Side-chain replacements in a minibinder against a bacterial ACT domain-containing protein

A phenylalanine on one of the target's strands marks the site, which runs across a β-sheet, past its edge and onto a neighboring helix. The target is a bacterial ACT domain-containing protein, and the binder has 83 residues. Structures and binding outcomes here are all computed from models, not measured.

Target sequence: MPEKNLKKLLANINPELAPGEYLFCTLPGDDNNVLNSGMTPDSELEPIATFREKEALTLVVEAARAAKAGLSGNGPWSLITCTINSDLNAVGFLAAMATALAERGISVNAFSAYYHDHLFVPSDRADEALAILKGDFSESGS

Starting binder sequence: GSIALNVEFDPERRRITINARAALPGQQVFLSAGPKPAEAIDEVREYVLANVRAFFPRPEQREFVERFERELDAAVAEWRAAQ

That phenylalanine is target F51, which meets binder A4, N19, R21 and F30. The binder's third strand pairs with the target's sheet through backbone hydrogen bonds to V108, A110 and S112, while its first helix faces the target helix around A95. Each mutant is built on and compared with the baseline, the best design so far, initially the starting sequence.

The first mutant is Q28→E + A33→S, both on the third strand. Q28 hydrogen-bonds to target N109 and pairs with the backbone of V108 and A110, whereas A33 has no lasting contact. For this variant, the modeled interface binds worse. No reliable bound arrangement emerges. A charge beside the paired strands may be costly, but the two replacements cannot be separated.

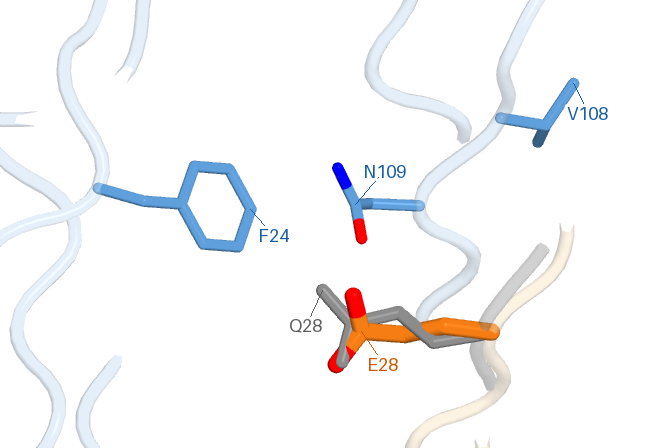
Q28→E near target F24, V108 and N109, with the old side chain gray, the new one orange and target residues blue. Each close-up shows one of several predicted models, with close polar atoms joined by dashes; the discussion ignores those that don't recur across predictions.

V29→W + L31→D alters the same strand, where V29 grazes target L94 and A110, and L31 grazes S112. In silico, the pair should lower affinity for the target. The model cannot place this binder with assurance. Aspartate is a poor strand former and expensive to bury, which could be the cause, though the tryptophan is also much larger than valine.

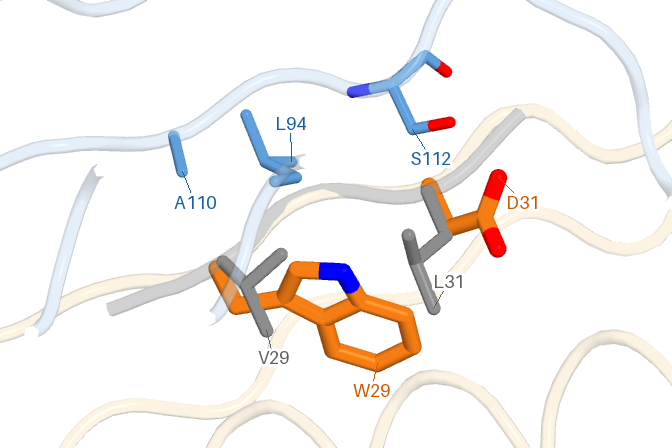
V29→W + L31→D with target L94, A110 and S112.

In A20→V + Q28→W, the second-strand alanine only brushes target F51, and the glutamine is again the partner of N109. The combination is expected to weaken binding. Its docking is uncertain, but both replacements add bulk, so crowding near the target's sheet is plausible.

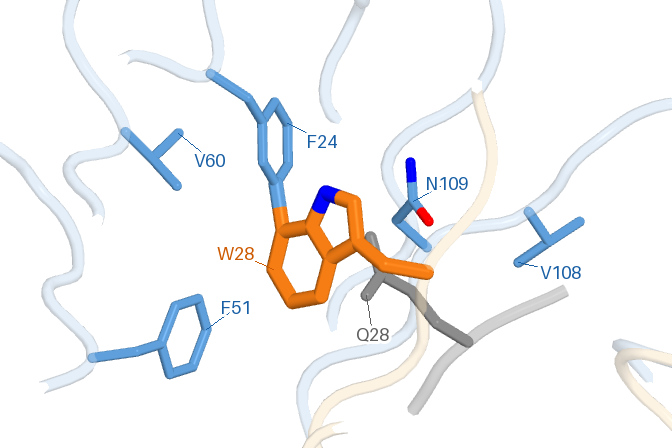
Q28→W with target F24, F51, V60, V108 and N109.

K36→Q + A50→I changes a loop lysine lying against target Y114 and a helix alanine resting on target V91. It is predicted to be unfavorable for binding. No dependable complex results. The shorter glutamine might lose the tyrosine, or the branched isoleucine might push the helices apart.

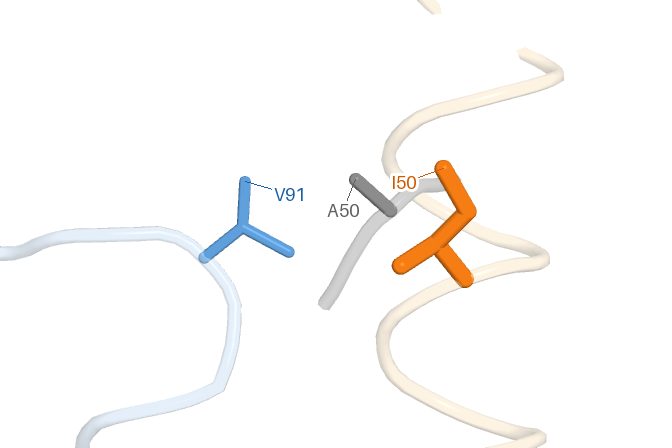
A50→I beside target V91.

Next comes A4→I + L31→H + S32→E. First-strand A4 sits against target F51 and E53, L31 lightly touches S112, and S32 shares a backbone hydrogen bond with that serine. The computed hold on the target is looser. With three replacements and no trustworthy placement, the contacts offer no explanation.

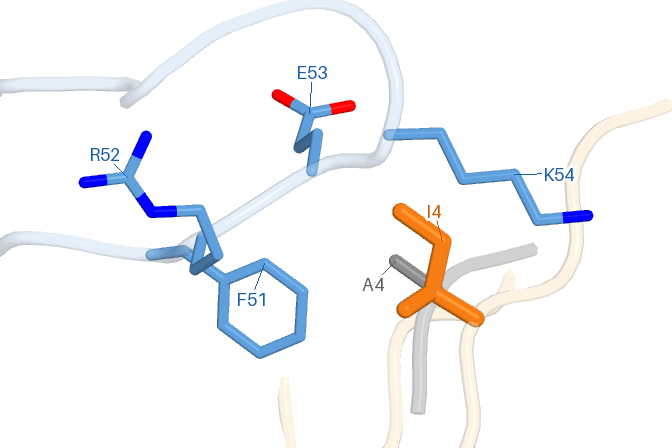
A4→I with target F51, R52, E53 and K54.

S2→G + L31→Q + A54→V involves a first-strand serine without a stable partner, the leucine near target S112, and a helix alanine that skims target V91, G92 and A95. The modeled interface of this variant binds far worse. Its geometry is unresolved. Valine may fit poorly where the helices approach, and glutamine gives up a nonpolar strand residue.

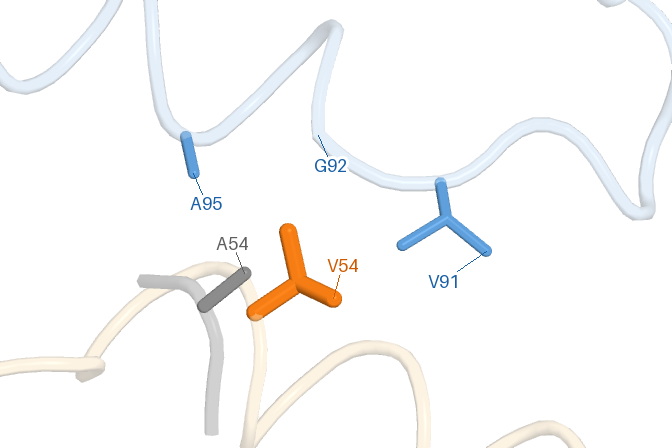
A54→V facing target V91, G92 and A95.

In V29→A + F30→I + A54→Q, V29 and A54 make only glancing contacts, while F30 nestles among target F24, F51 and F111 and pairs its backbone with A110 and S112. In silico, these replacements should sharply lower affinity. The binder finds no convincing position. Losing a ring from the aromatic cluster is a likely contributor, although it is not tested alone.

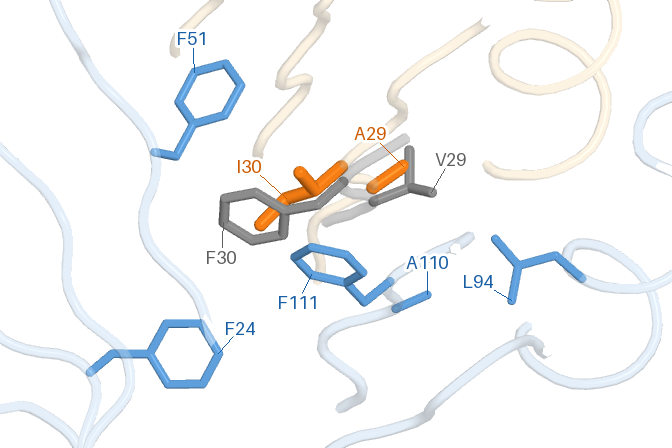
V29→A and F30→I with target F24, F51, L94, A110 and F111.

A54→E + F55→Y changes neighbors on the binder's helix. A54 lies near target V91, G92 and A95, and F55 fills a nonpolar patch made of L94, A95, A98 and A110. The pair is expected to weaken binding greatly. No credible complex is obtained. Both bring polar groups to a surface with little to satisfy them, which may explain the loss.

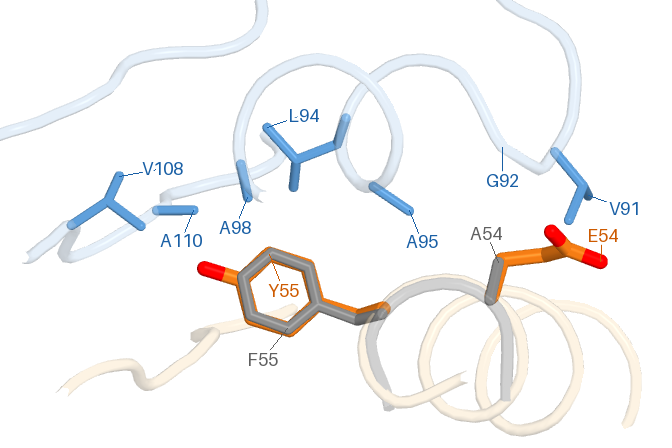
A54→E + F55→Y with target V91, G92, L94, A95, A98, V108 and A110.

L31→A + F55→V shortens the leucine beside target S112 and the phenylalanine in that nonpolar patch. It is predicted to be strongly unfavorable for binding. The bound arrangement is again uncertain. Valine probably cannot span the surface the ring covers, and trimming L31 may add to the cost.

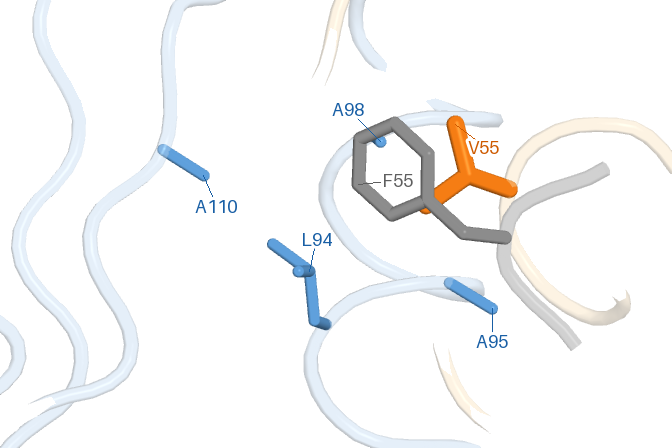
F55→V with target L94, A95, A98 and A110.

A4→K + V29→A + F30→A replaces the alanine against target F51 and E53, the valine near L94 and A110, and the ring within the aromatic cluster. The computed hold becomes much looser. The model settles on no firm placement. Lysine could in principle pair with target E53, but the two new alanines probably leave too much space unfilled.

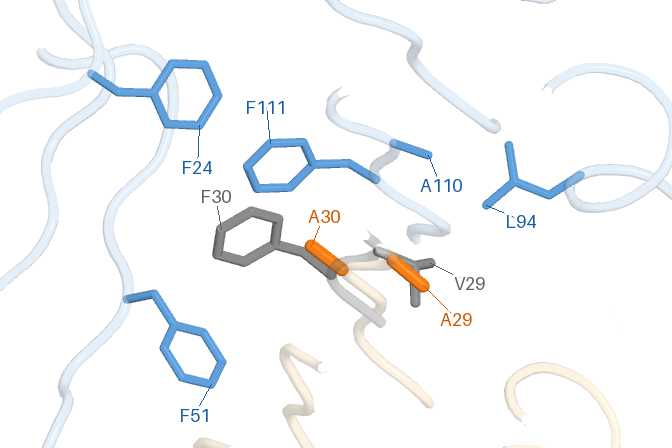
V29→A and F30→A, laid onto the earlier design's pose, with target F24, F51, L94, A110 and F111.

V29→W + F30→W enlarges the same two strand residues, one skirting target L94 and A110, the other seated against F24, F51 and F111. For this variant, the modeled interface binds better, and it becomes the baseline. W29 lies against target S112 and hydrogen-bonds to it. W30 keeps the aromatic and backbone contacts, reaches T58 and hydrogen-bonds to N109. Binder A4 loses target F51, and A50 loses V91. The indoles appear to supply both surface and polar contacts, though the credit is shared. Since W29 is tolerated here, suspicion for the earlier V29→W + L31→D result shifts toward the aspartate.

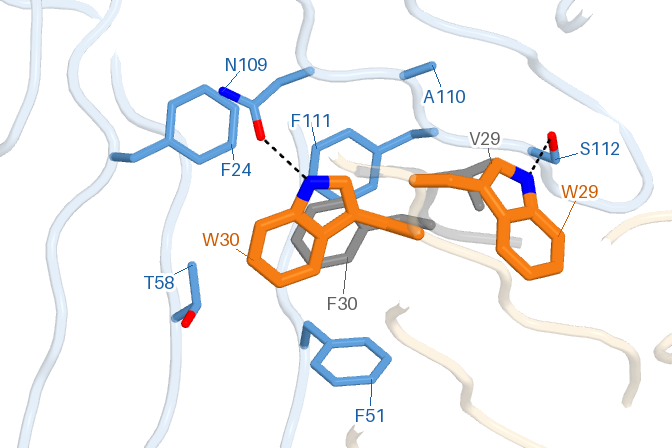
V29→W + F30→W with target F24, F51, T58, N109, A110, F111 and S112.

N51→S + F55→D alters the binder's helix, where N51 brushes target V91 and F55 now covers A95, A98 and A110. In silico, it should lower affinity substantially. No well-defined complex remains. A carboxylate in place of a ring on this nonpolar patch is the more probable cause.

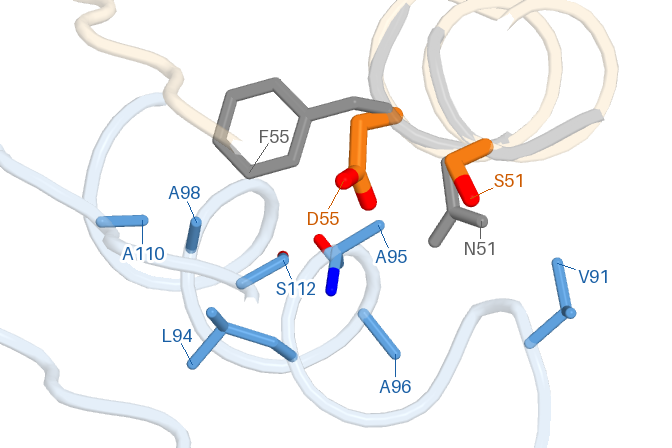
N51→S + F55→D, laid onto the earlier design's pose, with target V91, L94, A95, A98, A110 and S112.

W30→F + F55→Y restores the original ring at the position touching target F24, F51, T58, N109 and F111, and adds a hydroxyl to the ring over A95, A98 and A110. The pair is expected to weaken binding markedly. The docking is unreliable. Phenylalanine cannot make the indole's hydrogen bond, and the tyrosine hydroxyl may lack a partner, so either could be responsible.

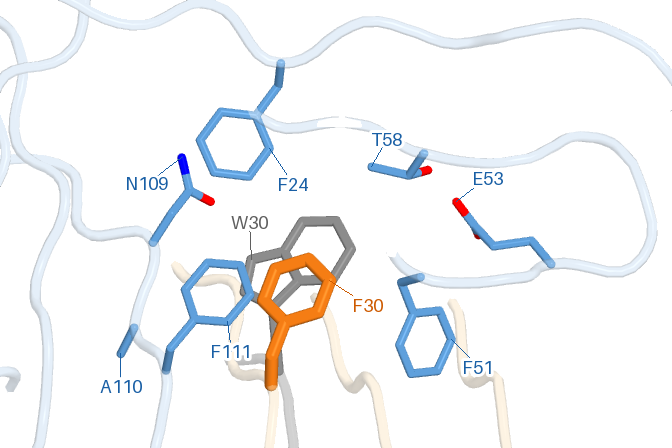
W30→F with target F24, F51, T58, N109 and F111.

F55→W changes only the ring resting on target A95, A98 and A110. It is predicted to be unfavorable for binding. Although the model yields no secure placement, the effect belongs to this position. Aromatic character is apparently insufficient, and the indole may be too large for the space.

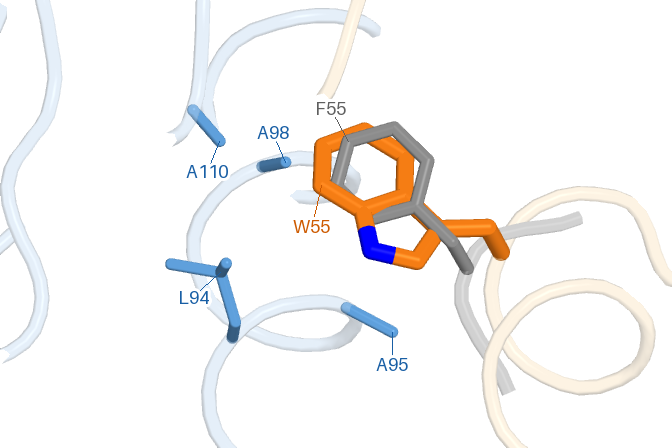
F55→W with target L94, A95, A98 and A110.

Q28→T replaces the glutamine that hydrogen-bonds to target N109 and pairs with V108 and A110. The computed hold on the target is much tighter, making this the baseline. T28 retains the backbone pairing but gives up the bond to N109. Elsewhere, binder E8 meets target R52, and A54 and F55 settle against V91. Compact, β-branched threonine favors strand geometry and may seat the whole binder better, an advantage that the glutamate and tryptophan tried here lack.

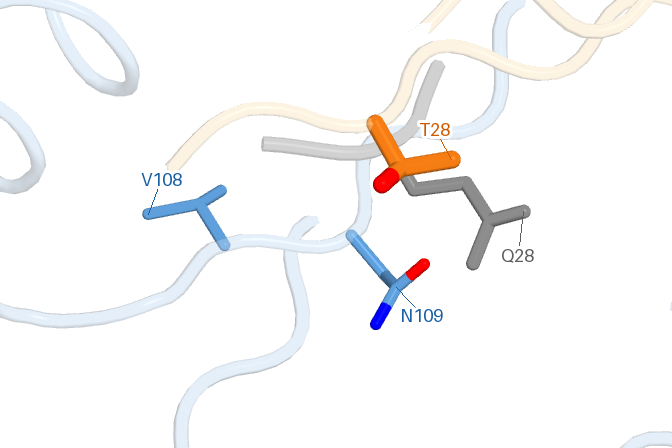
Q28→T beside target V108 and N109.

In A4→E + Q27→M + S32→M, A4 has no consistent contact in the baseline, third-strand Q27 leans on target A102, and S32 only just reaches S112. The modeled interface binds better, and all three replacements are carried forward. M27 covers target A98 as well as A102, M32 rests on F51, and E4 grazes F51 and K54. Binder N6 also gains a hydrogen bond to the backbone of target R52. The flexible methionines plausibly extend nonpolar contact at both ends of the strand, but no replacement is isolated.

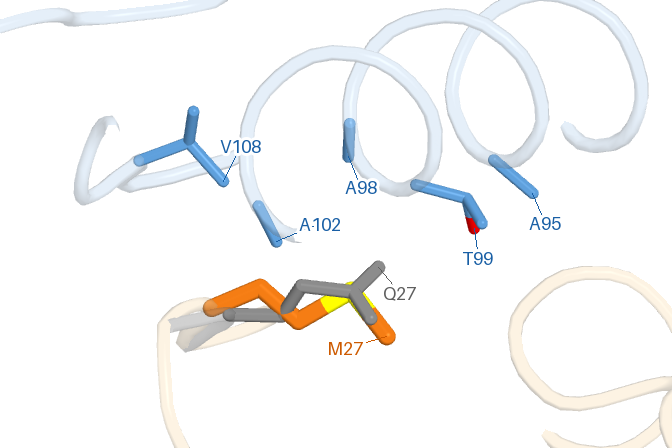
Q27→M with target A95, A98, T99, A102 and V108.

N51→D puts a charge on the helix residue that lightly touches target V91. In silico, it should lower affinity, so the baseline stands. D51 presses against V91 and hydrogen-bonds to target S112, and binder M27 reaches T99. However, W29 loses its bond to S112, N6 loses its bond to target R52, and E4 approaches the like-charged target E53. The aspartate seems to trade one hydrogen bond for another while placing charge beside a nonpolar residue.

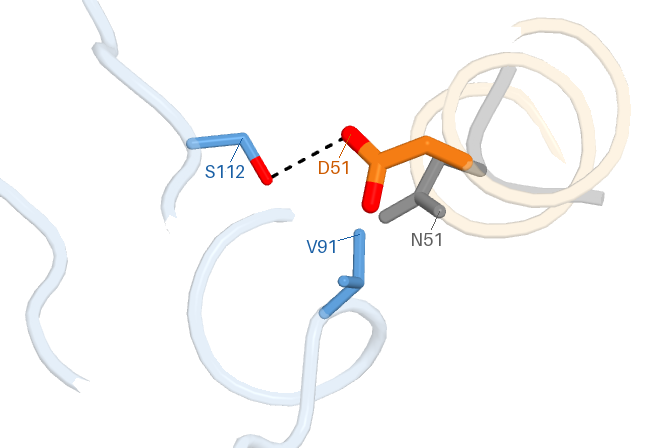
N51→D with target V91 and S112.

F55→L replaces the ring that now spans target V91, L94, A95, A98 and A110. It is expected to weaken binding greatly. Leucine keeps only L94 and A95. Binder M27 gains target V108, but E8 loses R52, M32 loses F51, and R58 loses its salt bridge with E103. Binder E4 also nears target E53 and E55. Incomplete filling of the patch probably shifts the entire binder.

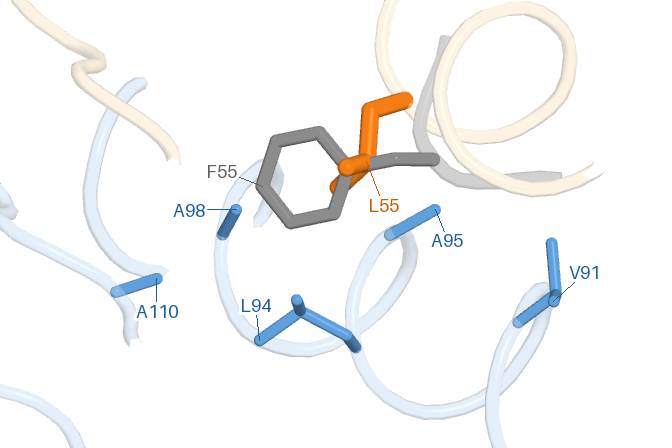
F55→L with target V91, L94, A95, A98 and A110.

The best design overall carries A4→E + Q27→M + Q28→T + V29→W + F30→W + S32→M. It has a confidently modeled interface and is predicted to bind far better than the starting binder.

Final binder sequence: GSIELNVEFDPERRRITINARAALPGMTWWLMAGPKPAEAIDEVREYVLANVRAFFPRPEQREFVERFERELDAAVAEWRAAQ

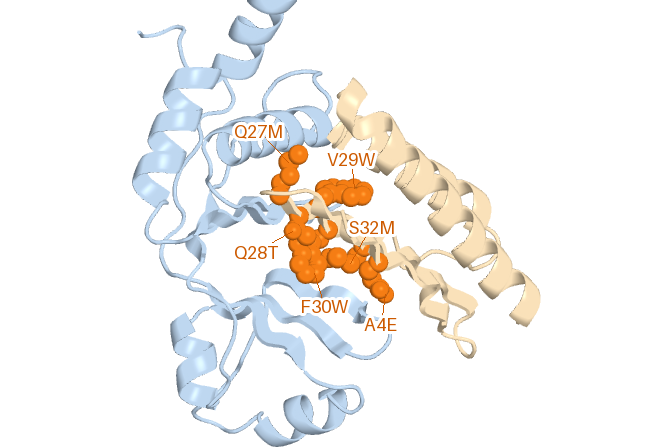
The final complex, with the target pale blue, the binder pale orange and side chains that differ from the start as orange spheres.

Against this target, the predictions favor a binder strand paired with V108, A110 and S112, with threonine at binder position 28 and a large aromatic at 30 among target F24, F51 and F111. Tryptophans at 29 and 30 are favored together, hydrogen-bonding to target S112 and N109. Methionines at 27 and 32, supported only jointly with E4, reach the target's helix and F51. Binder position 55 calls for phenylalanine on the patch around target A95, since every larger, smaller or more polar alternative fares worse, with tryptophan and leucine tested alone. At the margins, binder R21 and R58 form salt bridges with target E53 and E103. The predictions argue against aspartate at binder 51 and, less directly because those mutants combine replacements, against shrinking 30, enlarging 54, or making 31 small or polar.